# Nanobody substitutions against a DUF4180 protein

The target is a bacterial DUF4180 domain-containing protein.

Target sequence: MTTETRHGIPVYACPAEGAPLRDGADALEVVGAALGAGAELVVLPVERLTGDFFRLRSGVAGEIAQKFVNYRLRLAVVGDIAGHLADSAPLRDFVRESNRGRQLWFLASPAELDERLRKTV

Starting nanobody, numbered sequentially rather than by an antibody scheme: DVQLVESGGGLVQAGGSLRLSCAASGFSRGPLNMYWGRQAPGKGREWVSGILIIDDAAAYASSVKGRFTISRDNAKNTLYLQMNNLKPEDTALYYCARTELRGGKVIIYWGQGTQVTVSS

None of these binders was made or tested, and all structures and binding effects are computed predictions.

## CDR2 and its neighboring loops

Problem 1. Binder Leu32 in CDR1 rests against target Tyr71, and binder Ala59 in CDR2 grazes target Leu28 and Glu29. Should we worry that Leu32Val/Ala59Met might wreck binding?

Solution. Yes, binding is predicted to worsen greatly, and no reliable bound structure emerges. Valine may fall short of the tyrosine, or methionine may crowd the target, but this step cannot separate the two. The starting design remains the template, the best design so far, on which each step builds.

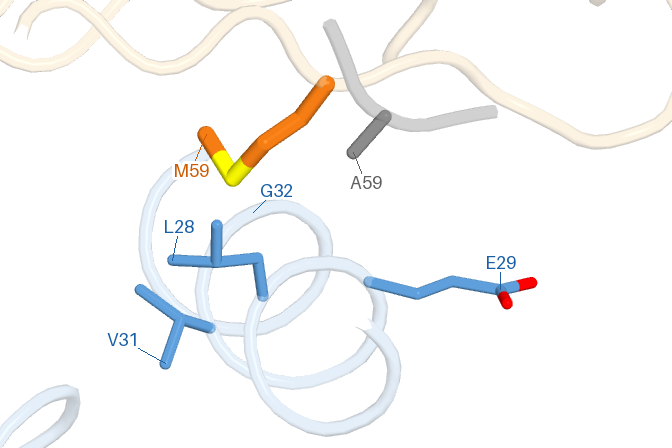
Ala59Met is shown with the old side chain gray, the new one orange, and target Leu28, Glu29, Val31 and Gly32 blue. Dashes in these pictures mark polar contacts in a single prediction; only those that persist from model to model count as bonds in the text.

Problem 2. Binder Asp55 in CDR2 touches target Leu28, forms a salt bridge with target Lys67 and hydrogen-bonds to target Tyr71. Binder Ile108 in CDR3 brushes target Leu35 and Gly38. Could Asp55Asn/Ile108Asn give a tighter hold?

Solution. No, the predicted hold is far looser, and the binder cannot be placed with confidence. Losing the charge that pairs with the lysine is a plausible cause, though either substitution could contribute.

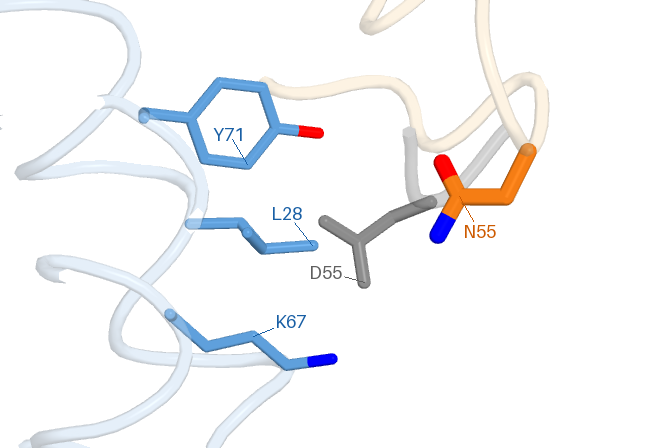
Asp55Asn is overlaid on the template's pose beside target Leu28, Lys67 and Tyr71.

Problem 3. Binder Ile53 in CDR2 only just reaches target Tyr71. Suppose someone swaps in Ile53Leu. Is that an upgrade for binding?

Solution. No, the prediction is more of a wash, so the template stands. Leucine makes the same faint contact, while binder Ile108 settles against target Gly38. In this template, either isomer seems to fit.

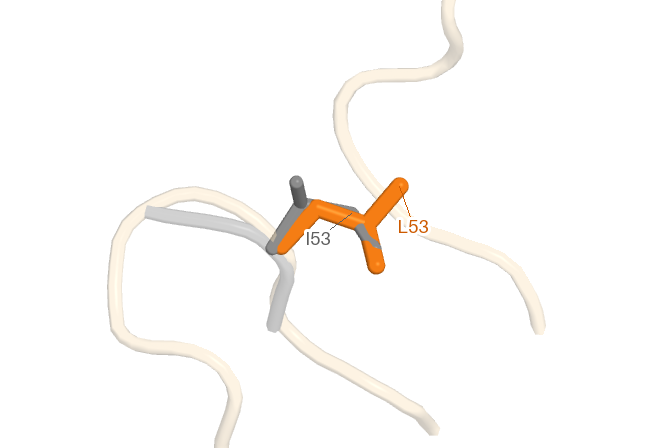
Ile53Leu is shown with no target residue near enough to draw.

Problem 4. Binder Asp55 engages target Leu28, Lys67 and Tyr71, while binder Val106 in CDR3 skims target Arg72. Does Asp55Tyr/Val106Trp hurt or help binding?

Solution. It hurts predicted binding badly, leaving no dependable model of the complex. Tyrosine cannot make the salt bridge, and either large ring might be hard to accommodate.

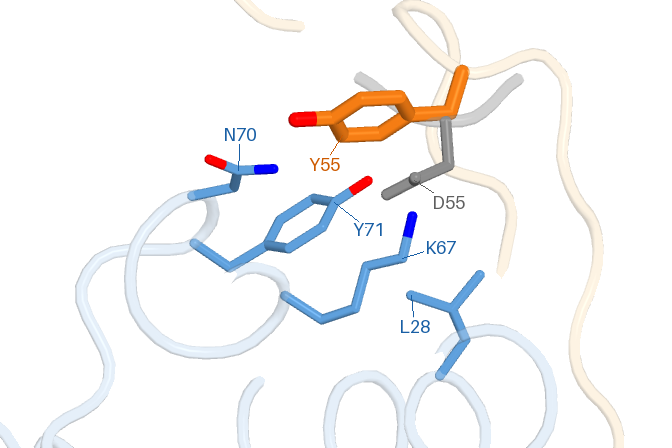
Asp55Tyr is overlaid on the template's pose beside target Leu28, Lys67, Asn70 and Tyr71.

Problem 5. Binder Ile54 in CDR2 lies against target Asn70 and Tyr71, and its backbone hydrogen-bonds to that tyrosine. Does Ile54Leu strengthen the hold?

Solution. No, predicted binding stays roughly where it was, and the template is unchanged. Leucine keeps these contacts, and binder framework residue Arg45 gains a backbone hydrogen bond with target Met1. A similarly sized hydrophobic side chain probably serves equally well.

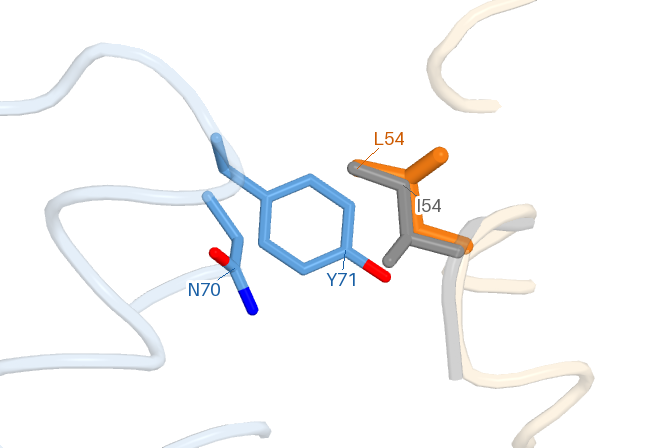
Ile54Leu is shown beside target Asn70 and Tyr71.

## Around target Leu35 and Gly36

Problem 6. In the binder's CDR3, Lys105 has no lasting target contact, and Ile108 brushes target Leu35 and Gly38. Is there reason to fear that Lys105Arg/Ile108Asn spoils binding?

Solution. No, it is predicted to enhance binding, and this variant becomes the template. Binder Arg105 just reaches target Glu40, binder Asn108 keeps the light contacts, and the backbones of binder Arg45 and target Met1 form a hydrogen bond. Arginine may reach the acidic residue more easily, and asparagine may suit the interface's edge, but neither can be credited alone. Since Asn108 is tolerated here, Asp55Asn looks the likelier culprit in step 2.

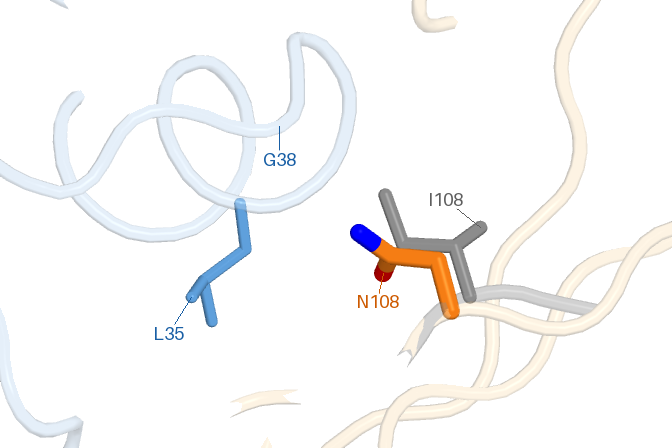
Ile108Asn is shown beside target Leu35 and Gly38.

Problem 7. Binder Tyr35 in CDR1 leans on target Gly36 and hydrogen-bonds to its backbone. Could Tyr35Arg tighten the binder's grip?

Solution. No, the computed grip is much looser, with no convincing bound arrangement. A long, charged side chain probably fits poorly against this uncharged stretch of helix.

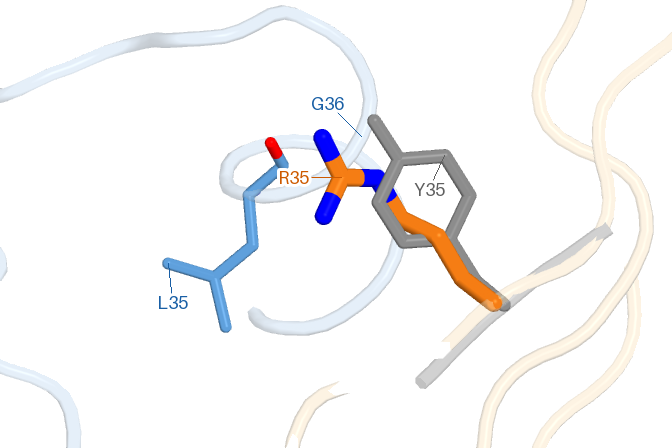
Tyr35Arg is overlaid on the template's pose beside target Leu35 and Gly36.

Problem 8. Binder Tyr35 contacts target Gly36, and binder Ile54 covers target Asn70 and Tyr71. Would swapping in Tyr35Phe/Ile54Thr be an upgrade?

Solution. No, it is a large predicted downgrade, and the binder's placement becomes uncertain. Phenylalanine keeps the ring's bulk without its hydrogen-bonding hydroxyl, while threonine offers less hydrophobic surface than isoleucine. Either change could be responsible.

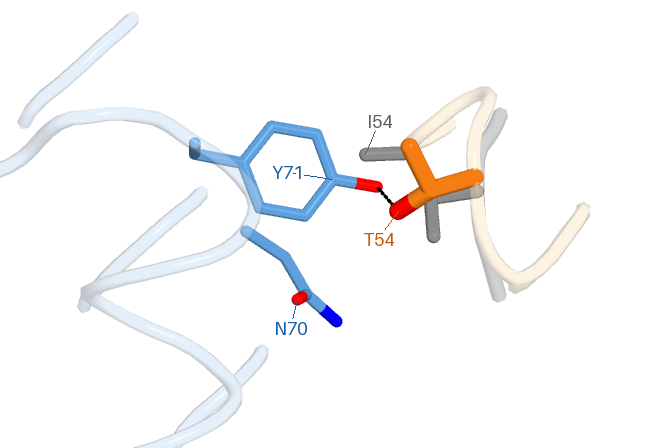
Ile54Thr is shown beside target Asn70 and Tyr71.

Problem 9. Binder Tyr35 still has its packing and hydrogen bond with target Gly36. Does Tyr35Ala hurt or help?

Solution. It helps predicted binding and joins the template. Alanine makes no steady target contact, but binder framework residue Trp47 now meets target Glu29. Removing bulk may let the surfaces settle together, which would also fit the poor results with arginine and phenylalanine. The tyrosine's hydrogen bond appears dispensable.

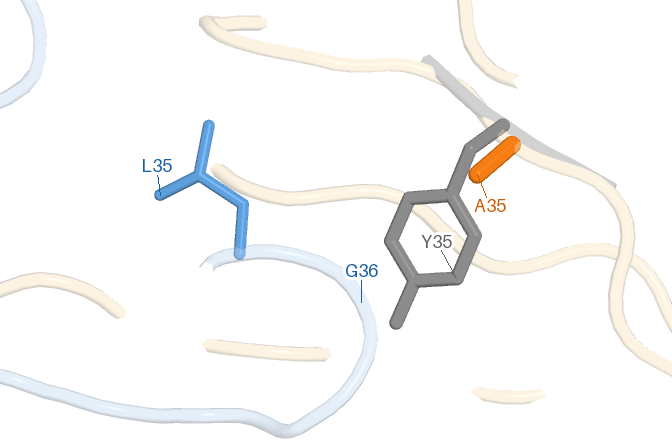
Tyr35Ala is shown beside target Leu35 and Gly36.

## Around target Leu28, Gly32 and Tyr71

Problem 10. Binder Asp55 pairs with target Lys67 and contacts target Leu28 and Tyr71, while binder Val106 skims target Arg72. Does Asp55Glu/Val106Gly strengthen binding?

Solution. No, modelled binding gets much weaker. Glutamate keeps the salt bridge, packing and side-chain hydrogen bond but loses the backbone hydrogen bond to target Tyr71. Glycine grazes target Leu35 and Gly38. Binder Leu32, Asn33 and Leu52 lose their packing against target Tyr71, Leu35 and Gly32, respectively. Binder Ala59 meets target Leu28, and binder Arg102 presses against the like-charged target Arg72. The longer acid or the more flexible CDR3 may shift the whole interface.

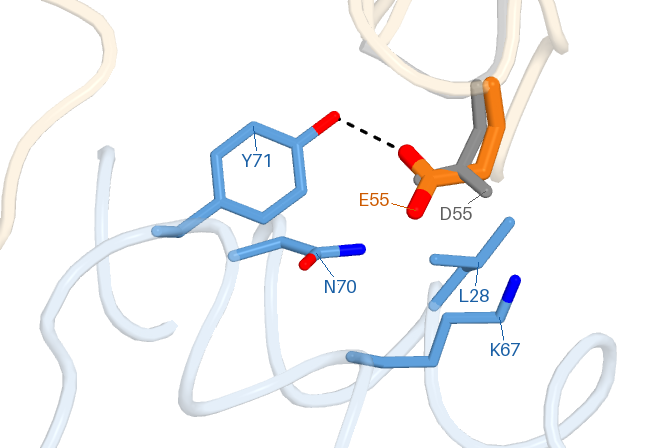
Asp55Glu is shown beside target Leu28, Lys67, Asn70 and Tyr71.

Problem 11. Binder Leu52 in CDR2 nestles among target Leu28, Gly32 and Tyr71, with a backbone hydrogen bond to the tyrosine. Should we worry that Leu52Tyr might damage binding?

Solution. Yes, binding is predicted to worsen sharply. The new tyrosine touches target Leu28, Val31, Gly32 and Tyr71 and hydrogen-bonds to the target backbone at Leu28 and Gly32. Binder Ala59 and Asn108 gain contacts too, but the backbone bond to target Tyr71 disappears. The larger ring may push CDR2 out of position at a cost the added contacts cannot repay.

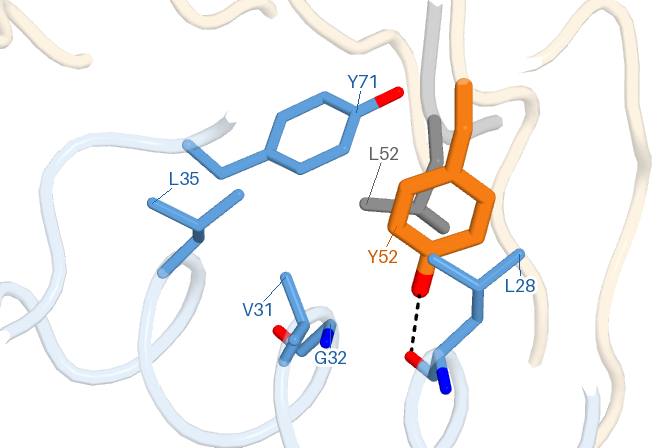
Leu52Tyr is shown beside target Leu28, Val31, Gly32, Leu35 and Tyr71.

Problem 12. The template retains Leu52 against target Leu28, Gly32 and Tyr71. Could Leu52Ile give a tighter hold?

Solution. No, the expected hold is far looser, and no trustworthy complex emerges. Isoleucine matches leucine in size but branches nearer the backbone, so this site appears to select for shape.

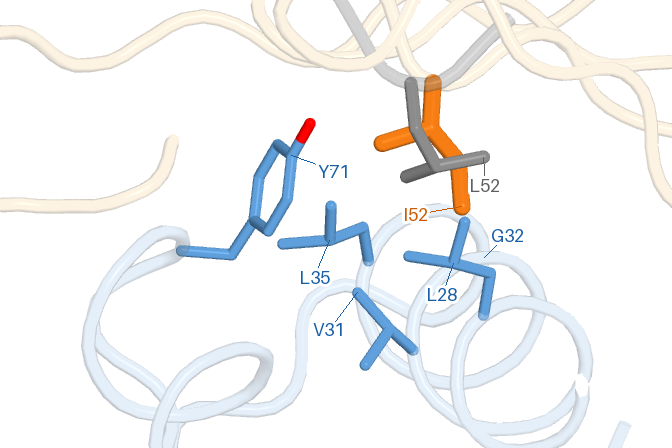
Leu52Ile is shown beside target Leu28, Val31, Gly32, Leu35 and Tyr71.

Problem 13. Binder Ile53 still only grazes target Tyr71, but the template now carries Tyr35Ala/Lys105Arg/Ile108Asn. Suppose Ile53Leu is made here. Is that an upgrade?

Solution. No, it is a large predicted downgrade. Leucine keeps the same faint touch, so the contacts do not explain the result. Comparison with step 3 suggests that a substitution's effect can depend on the rest of the sequence.

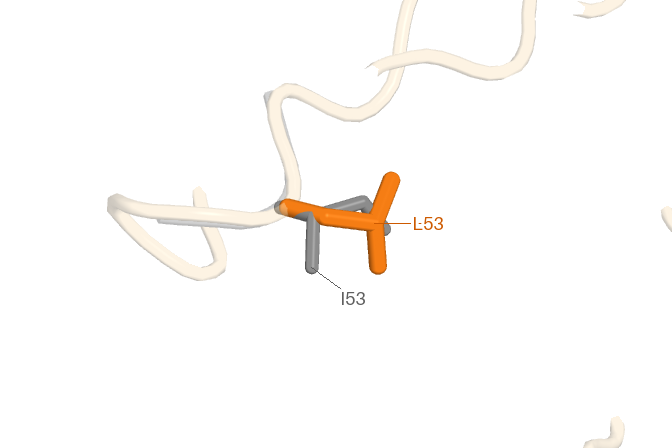
Ile53Leu appears without any target residue close enough to draw.

Problem 14. Binder Ala59 lightly touches target Leu28 and Glu29. Does Ala59Lys hurt or help binding?

Solution. It hurts predicted binding severely, leaving the binder without a reliable placement. Although lysine could in principle pair with the glutamate, there is probably too little room for a long side chain. The methionine variant in step 1 fits that reading.

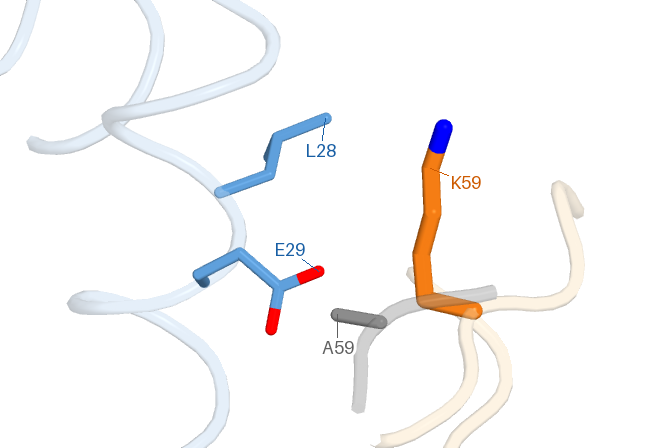
Ala59Lys is shown beside target Leu28 and Glu29.

Problem 15. Binder Asn33 in CDR1 sits against target Leu35. Does Asn33Gln strengthen the binder's hold?

Solution. Yes, it strengthens predicted binding and is kept. Glutamine lies against target Gly32 and hydrogen-bonds to its backbone. Binder Leu32 and Thr99 now contact target Leu35, and binder Ala59 closes against target Leu28. The extra methylene probably brings the amide within reach of the helix backbone, which glycine leaves accessible.

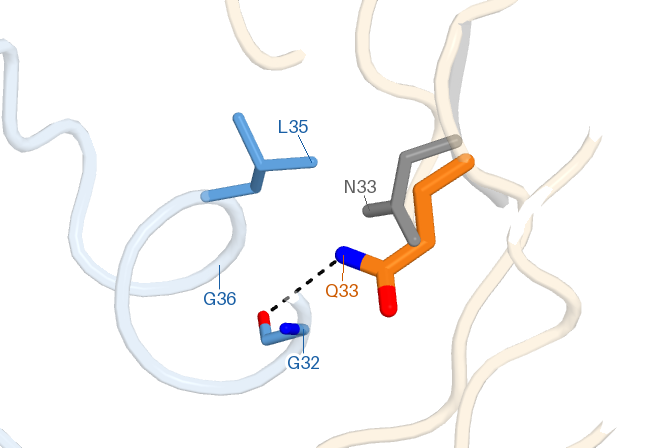
Asn33Gln is shown beside target Gly32, Leu35 and Gly36.

## The whole interface

The best design carries Asn33Gln/Tyr35Ala/Lys105Arg/Ile108Asn. It is predicted to bind far better than the starting design, with a confidently modelled interface.

Final sequence: DVQLVESGGGLVQAGGSLRLSCAASGFSRGPLQMAWGRQAPGKGREWVSGILIIDDAAAYASSVKGRFTISRDNAKNTLYLQMNNLKPEDTALYYCARTELRGGRVINYWGQGTQVTVSS

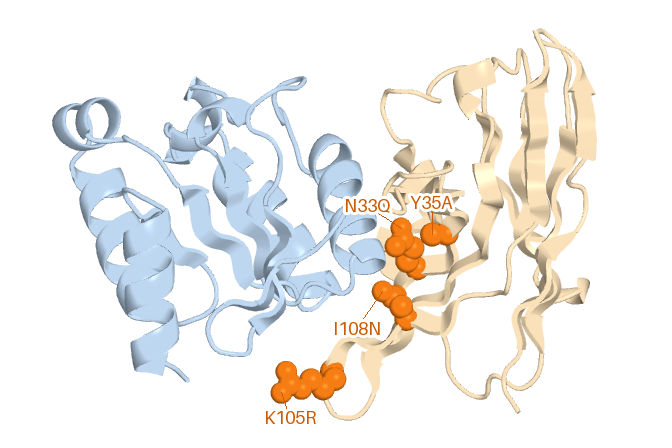
The final complex shows the target in pale blue and the binder in pale orange, with side chains that differ from the start as orange spheres.

The predictions favor a CDR2 fitted closely to target Leu28, Lys67 and Tyr71. On the binder, that means leucine at 52, isoleucine or leucine at 54, and aspartate at 55, although Asp55 is only ever replaced alongside another residue. Isoleucine is the safer choice at 53.

Along the target helix bearing Gly32 and Leu35, they favor a backbone-bonding glutamine at binder position 33 and small alanines at 35 and 59, with binder Leu32 and Trp47 supplying hydrophobic packing. Polar partners complete the final model: binder Lys65 and Arg105 form salt bridges with target Glu29 and Glu40, respectively, and binder Asn108 hydrogen-bonds to the target backbone at Leu35 and Gly36.

The predictions argue against long side chains at binder position 59, arginine at 35, tyrosine or isoleucine at 52 and, more tentatively, any change of charge or length at 55.